# Side-chain swaps in an antibody Fv designed against YajD

The target is YajD, a putative HNH nuclease from Bacillota; the sequence used may represent one domain of the protein.

Target sequence: MNKKLYNYIITGDVDKFYNDRIWRKKRRYIIERDNKECQKCKRKGGYSKATCVHHKKHLKEYPLLALDDDNLESLCDTCHNEEHPEKLIKNTKEKFTTEERWE

The site combines two stretches of helix and loop. Near the N-terminus, the target presents M1, K3, Y6, N7, I10 and T11, followed by G12 and D13. The second stretch runs from the charged K60 and E61 into a largely hydrophobic loop of Y62, P63, L64 and L65.

The binder is an antibody Fv with this starting sequence: VH: EVQLQQSGTVLARPGTSVKMSCKASGYDIKIFAMHWVKQRPGQGLEWIGSIVIKIDLINYKQKFKGKAKLTAVTSASTAYMEVNSLTNEDSAVYYCTRYYAPGTFYYWGQGTLVTVSA VL: DIQMTQTTSSLSASLGDRVTIGCRASQDIKKRLNWYQQKPDGAVRLLIYYADKLKSGVPSRFSGSGSGTHFSLTISNLEQEDIGTYFCHQSRDQLWTFGSGTKLEIK

The two are predicted to dock like this:
Amino acid sequence: MNKKLYNYIITGDVDKFYNDRIWRKKRRYIIERDNKECQKCKRKGGYSKATCVHHKKHLKEYPLLALDDDNLESLCDTCHNEEHPEKLIKNTKEKFTTEERWE
Amino acid sequence: EVQLQQSGTVLARPGTSVKMSCKASGYDIKIFAMHWVKQRPGQGLEWIGSIVIKIDLINYKQKFKGKAKLTAVTSASTAYMEVNSLTNEDSAVYYCTRYYAPGTFYYWGQGTLVTVSA
Amino acid sequence: DIQMTQTTSSLSASLGDRVTIGCRASQDIKKRLNWYQQKPDGAVRLLIYYADKLKSGVPSRFSGSGSGTHFSLTISNLEQEDIGTYFCHQSRDQLWTFGSGTKLEIK
Repeated sequence: MNKKLYNYIITGDVDKFYNDRIWRKKRRYIIERDNKECQKCKRKGGYSKATCVHHKKHLKEYPLLALDDDNLESLCDTCHNEEHPEKLIKNTKEKFTTEERWE
Repeated sequence: EVQLQQSGTVLARPGTSVKMSCKASGYDIKIFAMHWVKQRPGQGLEWIGSIVIKIDLINYKQKFKGKAKLTAVTSASTAYMEVNSLTNEDSAVYYCTRYYAPGTFYYWGQGTLVTVSA
Repeated sequence: DIQMTQTTSSLSASLGDRVTIGCRASQDIKKRLNWYQQKPDGAVRLLIYYADKLKSGVPSRFSGSGSGTHFSLTISNLEQEDIGTYFCHQSRDQLWTFGSGTKLEIK
């Protein structure tokens, strides 16, 4: 986690965060770690191909956990949508943009 | 429950320094920025600076560079601010506040009153 | 630098009134605007974040509105405990600028 990425998050430039090479490398690493399969489906005893990498603790609330491996898991679109019912990201294969959410 | 407990009132002479504390409980001080805010009597709030322990990032408003020094001791869950070369202009209440992205000061300490008098 | 302006420095109102406190930004800050209450004893708390979102535990008689450069805080059904000074705060840049405050008194 570096100062540039931290600043993107705290200023709300989440598109710049998700487009950054550091995030794209981390995303690829996590998908490979998770054997390219949705971890939520796997926990249910099923299988789905992973299509995104999800922040367990939300990016806007926990910017300093943005690149922590334990905070990241691969999901399919269906499972990702269940984690974000207020906002849906349907089409990002390499990255996605998460709209800012407040509690 | 998140709490920020600040050190007590300081009476100080001009030309001396004061170091005040902000003890955090209910969360890991490493994973949230701590911010400091100044309020002179009868005046508004003024941002001083921030410390982000996990990434070793310390920022100051330009007027406070060299005037304020932000530190932290992670094992004690405590952030500190030292204000040097005190003058009457440094008489104020100083608050610590925890950042919540993006840019919301969600939790506040009760404030530390510093009075500088000859 | 983004400047935050609260043109009303003090406001006098009666119990039960509806009061509105304004805040203007010198440039577009979208919805990156917070409201804080400072009690007479100096205690500060967050009321409203992201222009219009109520912090948990804050009474629903507080509401916020606006985007861009013009923002307001509304207190409906004013109560004695609402005495204090209200500050807006922009979070669009890393300078964290506050408005000068609006002091609310009960007459």

Residues are numbered sequentially along each chain, without an antibody numbering scheme. Each mutant is made from the working design, the best found up to that point, and compared with it. All structures and outcomes are computed, so every verdict rests on a predicted interface and none on an experiment.

## 1. Heavy-chain P102->I

Heavy-chain P102, in CDR-H3, only grazes target I10 and K60. The swap to isoleucine is predicted to improve binding and enters the working design. The new side chain makes just a faint contact with target K60, so packing does not explain the gain. Removing proline's backbone constraint may let the loop settle more favorably.

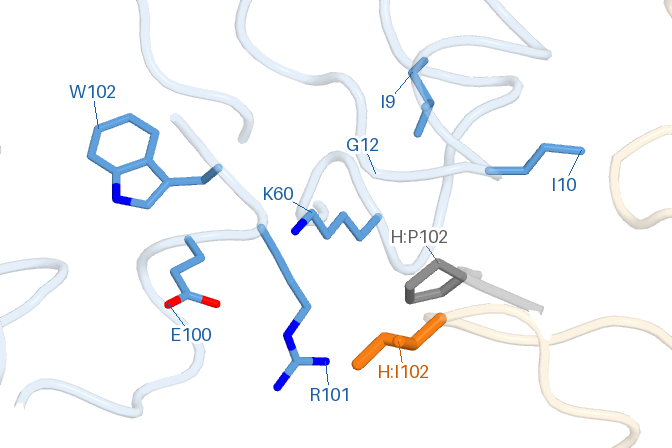
Heavy-chain P102->I, with the old side chain in gray, the new one in orange and target residues, including I10, K60 and W102, in blue. Only one of the repeated predictions is pictured each time, with dashes for its possible hydrogen bonds; only those that persist from model to model count as bonds in the text.

## 2. Light-chain S91->T

Light-chain S91 lies in CDR-L3 and has no persistent contact with the target. Threonine is predicted to be tolerated without benefit, so serine stays. The threonine also remains clear of the target, although heavy-chain I102 now rests against target K60. The added methyl group probably has nothing to engage.

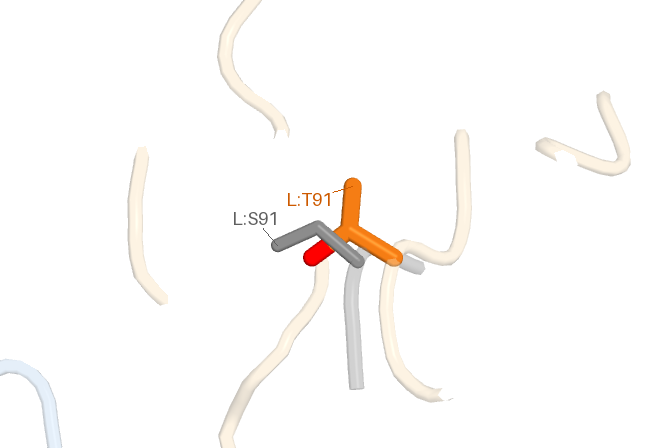
Light-chain S91->T, with no target residue near enough to be drawn.

## 3. Heavy-chain I55->F

In CDR-H2, heavy-chain I55 sits against target M1, K3, Y6 and L64, bridging both stretches of the site. Phenylalanine is predicted to be severely damaging and is discarded. The mutant cannot be placed reliably on the target, leaving no contacts to interpret. A rigid, flat ring may fit poorly in the space that isoleucine fills.

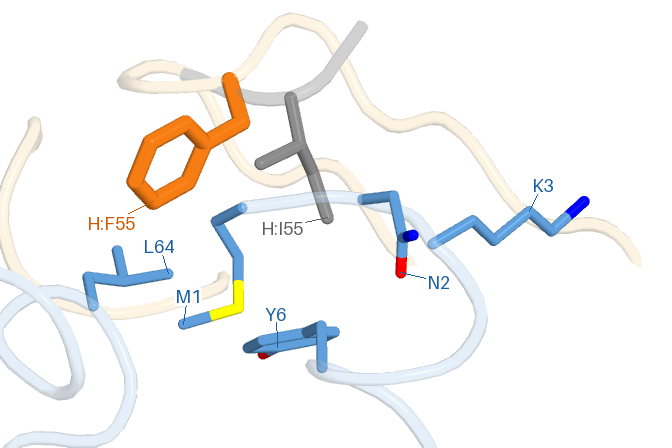
Heavy-chain I55->F beside target M1, N2, K3, Y6 and L64.

## 4. Heavy-chain I55->Y

Tyrosine now replaces the same isoleucine among target M1, K3, Y6 and L64. This swap is predicted to impair binding greatly, and isoleucine is retained. The tyrosine contacts target M1 and L64 and hydrogen-bonds to the L64 backbone, but gives up K3 and Y6. The binder shifts, bringing heavy-chain L57 onto target N2 and heavy-chain N59 onto target K3. Accommodating the ring appears to cost more than these contacts return.

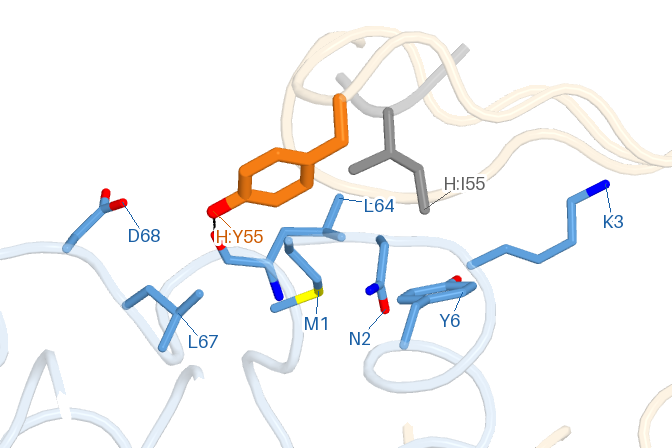
Heavy-chain I55->Y among target residues including M1, K3, Y6, L64 and D68.

## 5. Heavy-chain I55->M

This mutant sets a flexible, unbranched side chain where heavy-chain I55 meets target M1, K3, Y6 and L64. Methionine is predicted to be damaging, though less so than the aromatics, and is not kept. It preserves all those contacts and also reaches target N2. Flexibility may let it adapt better than a ring while still fitting less snugly than isoleucine; touching more residues need not mean packing better.

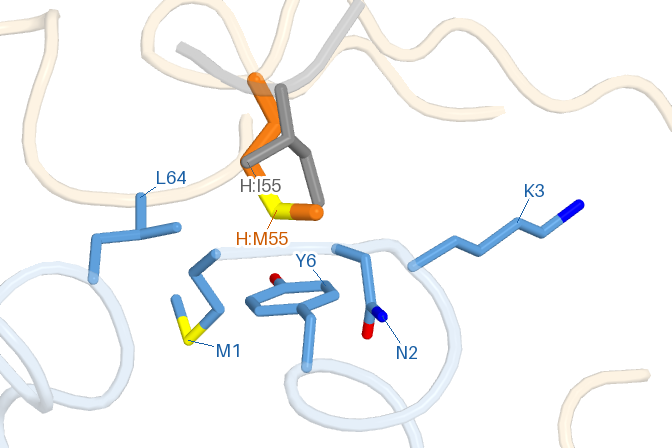
Heavy-chain I55->M with target M1, N2, K3, Y6 and L64.

## 6. Heavy-chain I31->L

Heavy-chain I31, in CDR-H1, brushes target L64. Its isomer leucine is predicted to be advantageous and is carried forward. Leucine lies against target L65, while light-chain R32 loses its hydrogen bond to the backbone of target T11. Moving the branch point one carbon away from the backbone plausibly suits the shape of CDR-H1 beside this hydrophobic target loop.

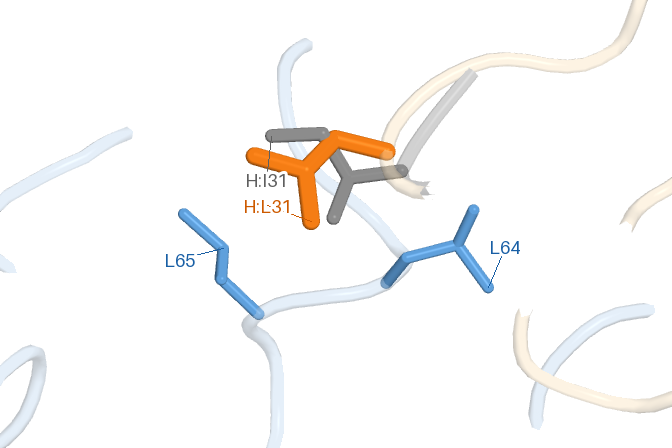
Heavy-chain I31->L near target L64 and L65, with the old binder superimposed on the new pose.

## 7. Heavy-chain A101->Y

The small heavy-chain A101, in CDR-H3, contacts target E61 in the working design. Despite its bulk, tyrosine is predicted to leave binding essentially unchanged, and alanine remains. The tyrosine covers target K60 as well as E61, and heavy-chain Y100 gains a hydrogen bond to target E61. There seems to be room here, but shielding charged residues from water may offset the added contact.

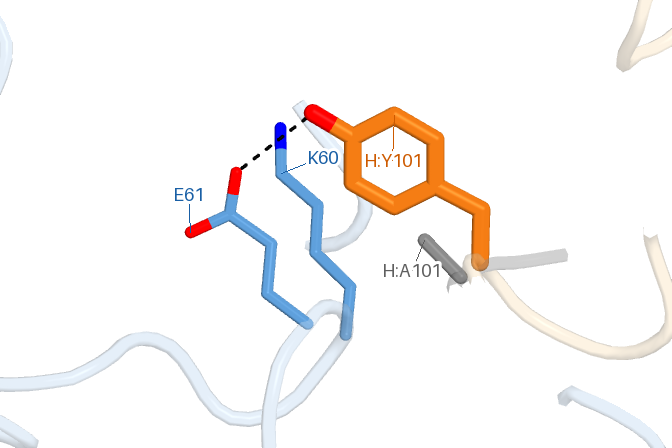
Heavy-chain A101->Y next to target K60 and E61.

## 8. Heavy-chain Y100->S

Heavy-chain Y100, also in CDR-H3, leans on target E61. Shortening it to serine is predicted to impair binding, so the swap is dropped. Serine retains a hydroxyl group but makes no lasting contact with the target. The likely loss is the reach and packing surface of the ring.

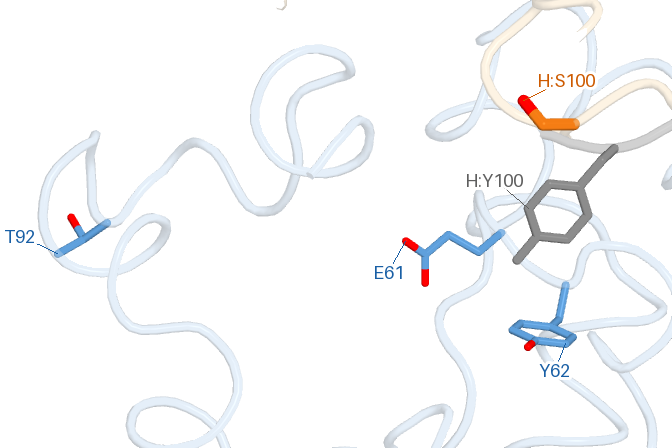
Heavy-chain Y100->S with target E61, Y62 and T92.

## 9. Light-chain Y49->F

Light-chain Y49 is a framework residue that does not consistently reach the target. Removing its hydroxyl is predicted to be neutral, and the working design keeps tyrosine. Phenylalanine meets target W102, near the C-terminus and outside the main site. This peripheral contact apparently contributes little.

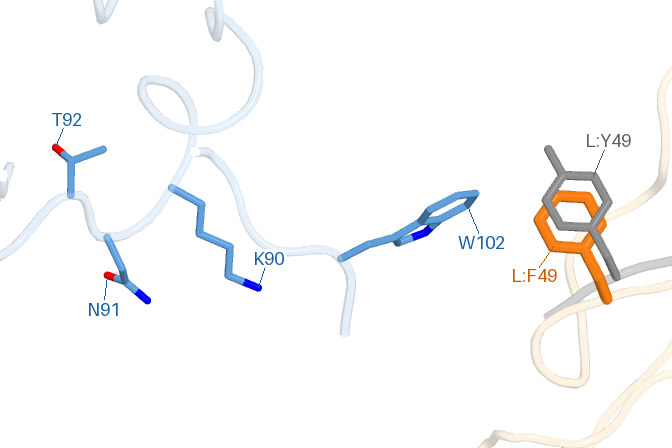
Light-chain Y49->F with target K90, N91, T92 and W102.

## 10. Heavy-chain A33->I

Heavy-chain A33, in CDR-H1, is in glancing contact with target Y6. Isoleucine is predicted to be highly damaging and is rejected. It does press against target Y6, and light-chain Q94 gains a hydrogen bond to target N7. However, heavy-chain I55 comes away from target L64, and heavy-chain A101 from target E61. The extra bulk may act as a wedge that loosens the surrounding interface.

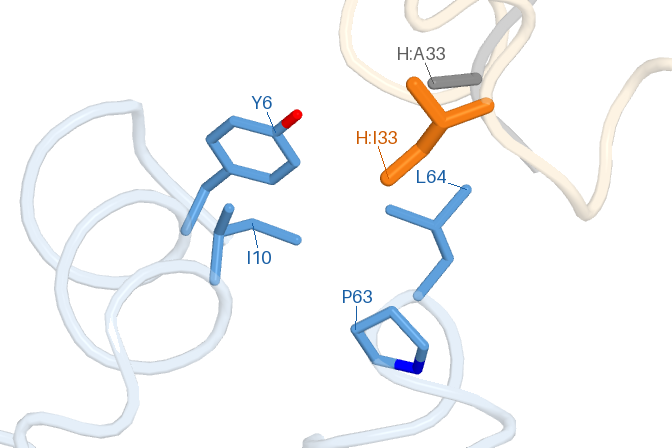
Heavy-chain A33->I among target Y6, I10, P63 and L64.

## 11. Heavy-chain Y100->F

This swap keeps the ring of heavy-chain Y100, which contacts target E61, and removes its hydroxyl. The change is predicted to be tolerated, with no gain, and is not adopted. Phenylalanine still lies against target E61 and also meets target W102, as do heavy-chain A101 and light-chain Y49. Taken with the serine mutant, this suggests that the ring matters more than the hydroxyl.

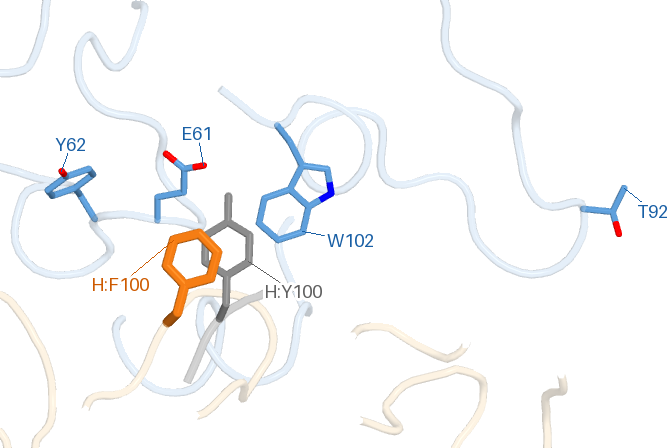
Heavy-chain Y100->F with target E61, Y62, T92 and W102.

## 12. Heavy-chain A33->L

Leucine takes the place of heavy-chain A33, whose methyl group just reaches target Y6. The swap is predicted to impair binding severely, and alanine stays. No dependable arrangement of the complex emerges. Since leucine and isoleucine branch differently yet fare alike, their size is the more probable obstacle.

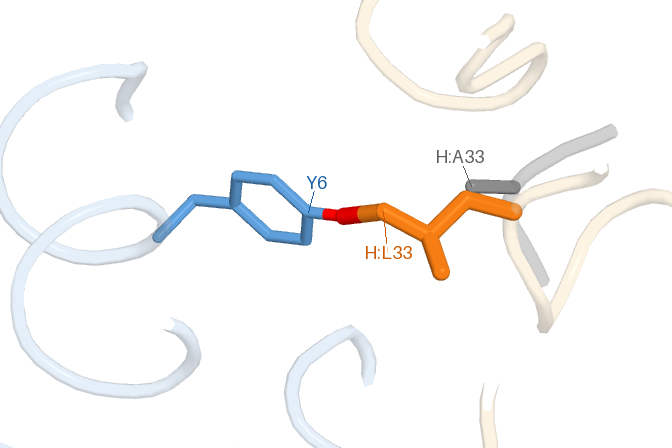
Heavy-chain A33->L beside target Y6.

## 13. Heavy-chain L31->V

Heavy-chain L31, which rests on target L65, is shortened to valine. This is predicted to be damaging, so leucine is retained. Valine only skims target Y62, L64 and L65, while heavy-chain I102 picks up target W102. Like the original isoleucine, valine branches at the beta carbon, next to the backbone, and that shape may suit this position less well.

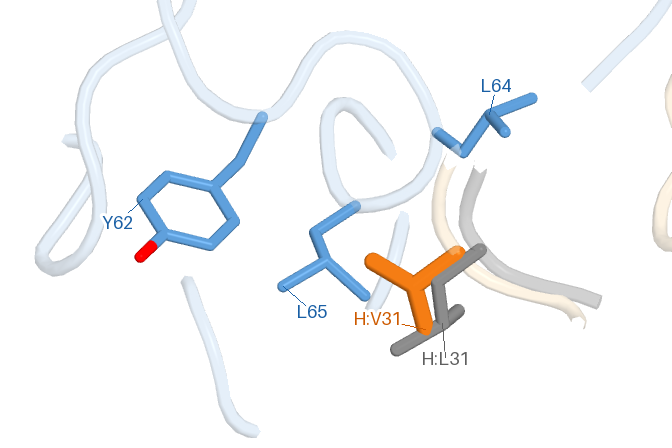
Heavy-chain L31->V near target Y62, L64 and L65.

## 14. Heavy-chain A33->V

Valine is a more modest enlargement of heavy-chain A33 at its light contact with target Y6. It too is predicted to be severely damaging and is set aside. The modelled complex is too uncertain to assign contacts. With all three larger side chains faring badly, the position appears to have little room beyond a methyl group.

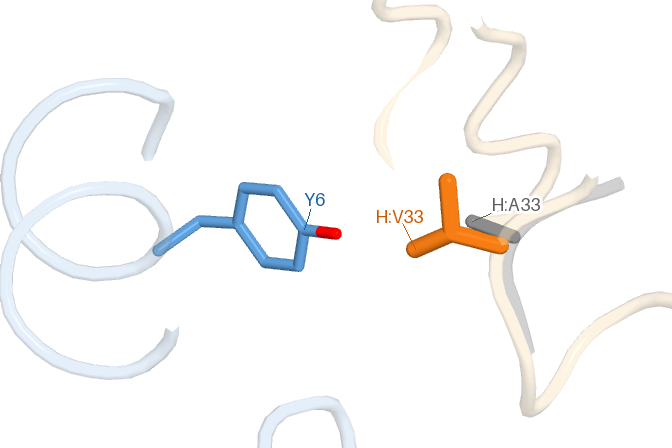
Heavy-chain A33->V beside target Y6.

## 15. Light-chain R32->T

In the working design, light-chain R32 of CDR-L1 hydrogen-bonds to the backbone of target I10. Threonine is predicted to improve binding, and this mutant becomes the working design. The threonine itself only grazes target T11, and the new contacts arise in CDR-H3. Heavy-chain Y99 hydrogen-bonds to the backbone of target K60 and meets target P63, while heavy-chain G103 forms a backbone-to-backbone hydrogen bond with target I10. Heavy-chain Y100 releases target E61. Removing the long arginine may allow CDR-H3 to seat more closely.

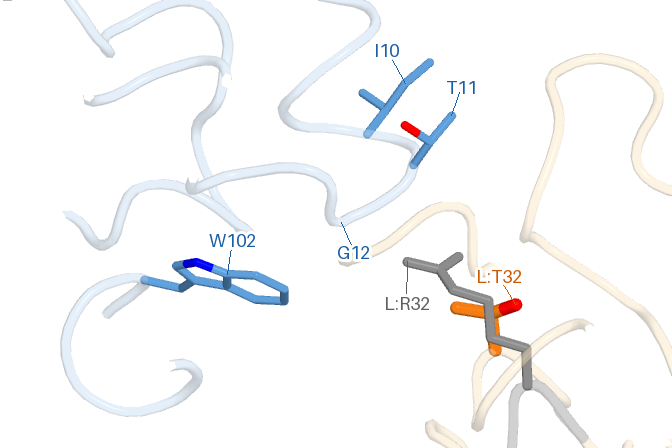
Light-chain R32->T with target I10, T11, G12 and W102.

## 16. Heavy-chain L31->V

The valine swap recurs in the updated working design, where heavy-chain L31 lightly touches target L64 and L65. This time it is predicted to impair binding greatly, and leucine again stays. Valine does pack against target L65, and heavy-chain Y100 regains packing and a hydrogen bond with target E61. However, heavy-chain Y99 loses its bond to the target K60 backbone, and light-chain Q94 leaves target N7. Contact with target L65 therefore cannot by itself explain the preference for leucine; beta-branching may instead alter how the loops sit.

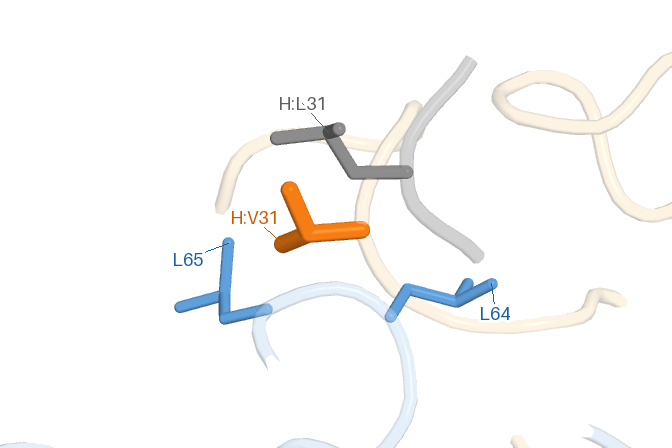
Heavy-chain L31->V near target L64 and L65.

## 17. Light-chain D93->H

Light-chain D93, in CDR-L3, makes marginal contact with target T11. Histidine is predicted to be strongly damaging and is not carried forward. It has no stable target contact, yet the CDR-H3 contacts change. Heavy-chain Y99 loses its bond to the target K60 backbone, heavy-chain A101 moves from target E61 to K60, and heavy-chain Y100 packs and hydrogen-bonds with target E61. The effect seems indirect, perhaps acting through charge or loop shape, and the local contacts do not account for it.

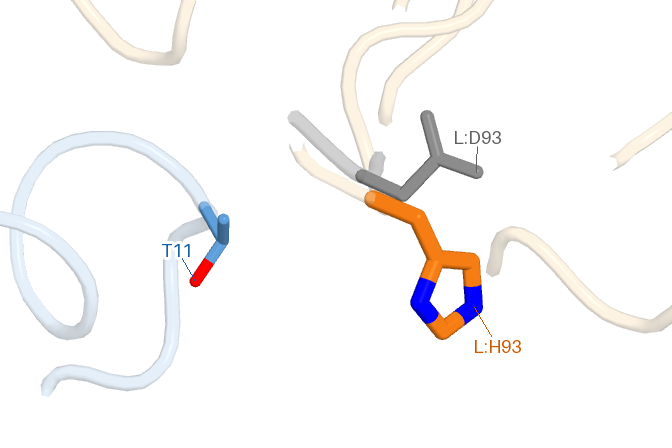
Light-chain D93->H beside target T11.

## 18. Light-chain Q94->V

Light-chain Q94, in CDR-L3, lies against target N7. Valine is predicted to make little difference to binding, so glutamine remains. The contact with target N7 persists, although light-chain W96 loses its packing against target I10. The glutamine amide appears to be dispensable here.

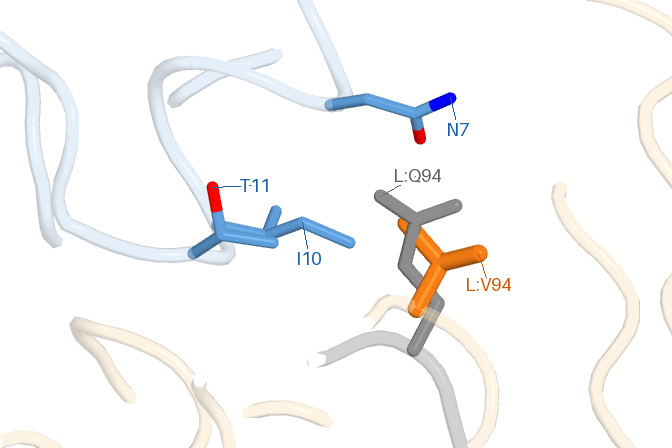
Light-chain Q94->V with target N7, I10 and T11.

## The final design

The best design is mutant 15, which carries heavy-chain P102->I, heavy-chain I31->L and light-chain R32->T. Together these swaps are predicted to improve binding greatly over the start, and the interface is modelled with confidence.

Final sequence: VH: EVQLQQSGTVLARPGTSVKMSCKASGYDIKLFAMHWVKQRPGQGLEWIGSIVIKIDLINYKQKFKGKAKLTAVTSASTAYMEVNSLTNEDSAVYYCTRYYAIGTFYYWGQGTLVTVSA VL: DIQMTQTTSSLSASLGDRVTIGCRASQDIKKTLNWYQQKPDGAVRLLIYYADKLKSGVPSRFSGSGSGTHFSLTISNLEQEDIGTYFCHQSRDQLWTFGSGTKLEIK

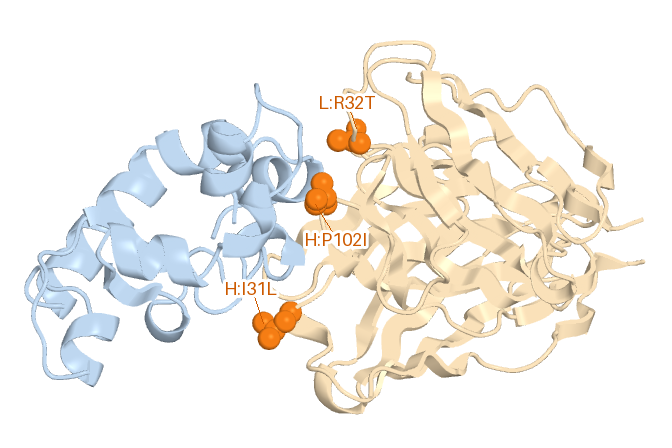
The whole final complex, with the target in pale blue, the binder in pale orange and the side chains that differ from the start as orange spheres.

## What this target wants from a binder

The predictions favor aliphatic side chains over target M1, K3, Y6 and L64, supplied by heavy-chain V52, I55 and L57. Beside them, heavy-chain K54 hydrogen-bonds to the target L64 backbone, and the aromatic heavy-chain F32 meets target Y62. Leucine is preferred at heavy-chain position 31, and the small alanine at 33.

In CDR-H3, the favored arrangement engages the target's backbone, with heavy-chain Y99 bonding to target K60 and heavy-chain G103 to target I10. Heavy-chain Y99 also packs against target I10 and P63, while heavy-chain A101 and I102 cover target E61 and K60, respectively. Either aromatic tested at heavy-chain position 100 does better than serine, although that comparison precedes the loss of its contact with target E61.

Light-chain R92 adds a salt bridge to target D13, light-chain Q94 contacts target N7, and light-chain W96 rests on target I10. The predictions prefer threonine to arginine at light-chain position 32, and aspartate to histidine at 93, even though neither preferred residue touches much of the target.

The changes they disfavor in the heavy chain are added bulk at position 33, rings or methionine at 55, beta-branching at 31 and a return to proline at 102. Extra contact with target W102 or a hydrogen bond to target E61 brings no evident predicted benefit. Overall, the models favor side chains that let the loops sit against both stretches of the site at once.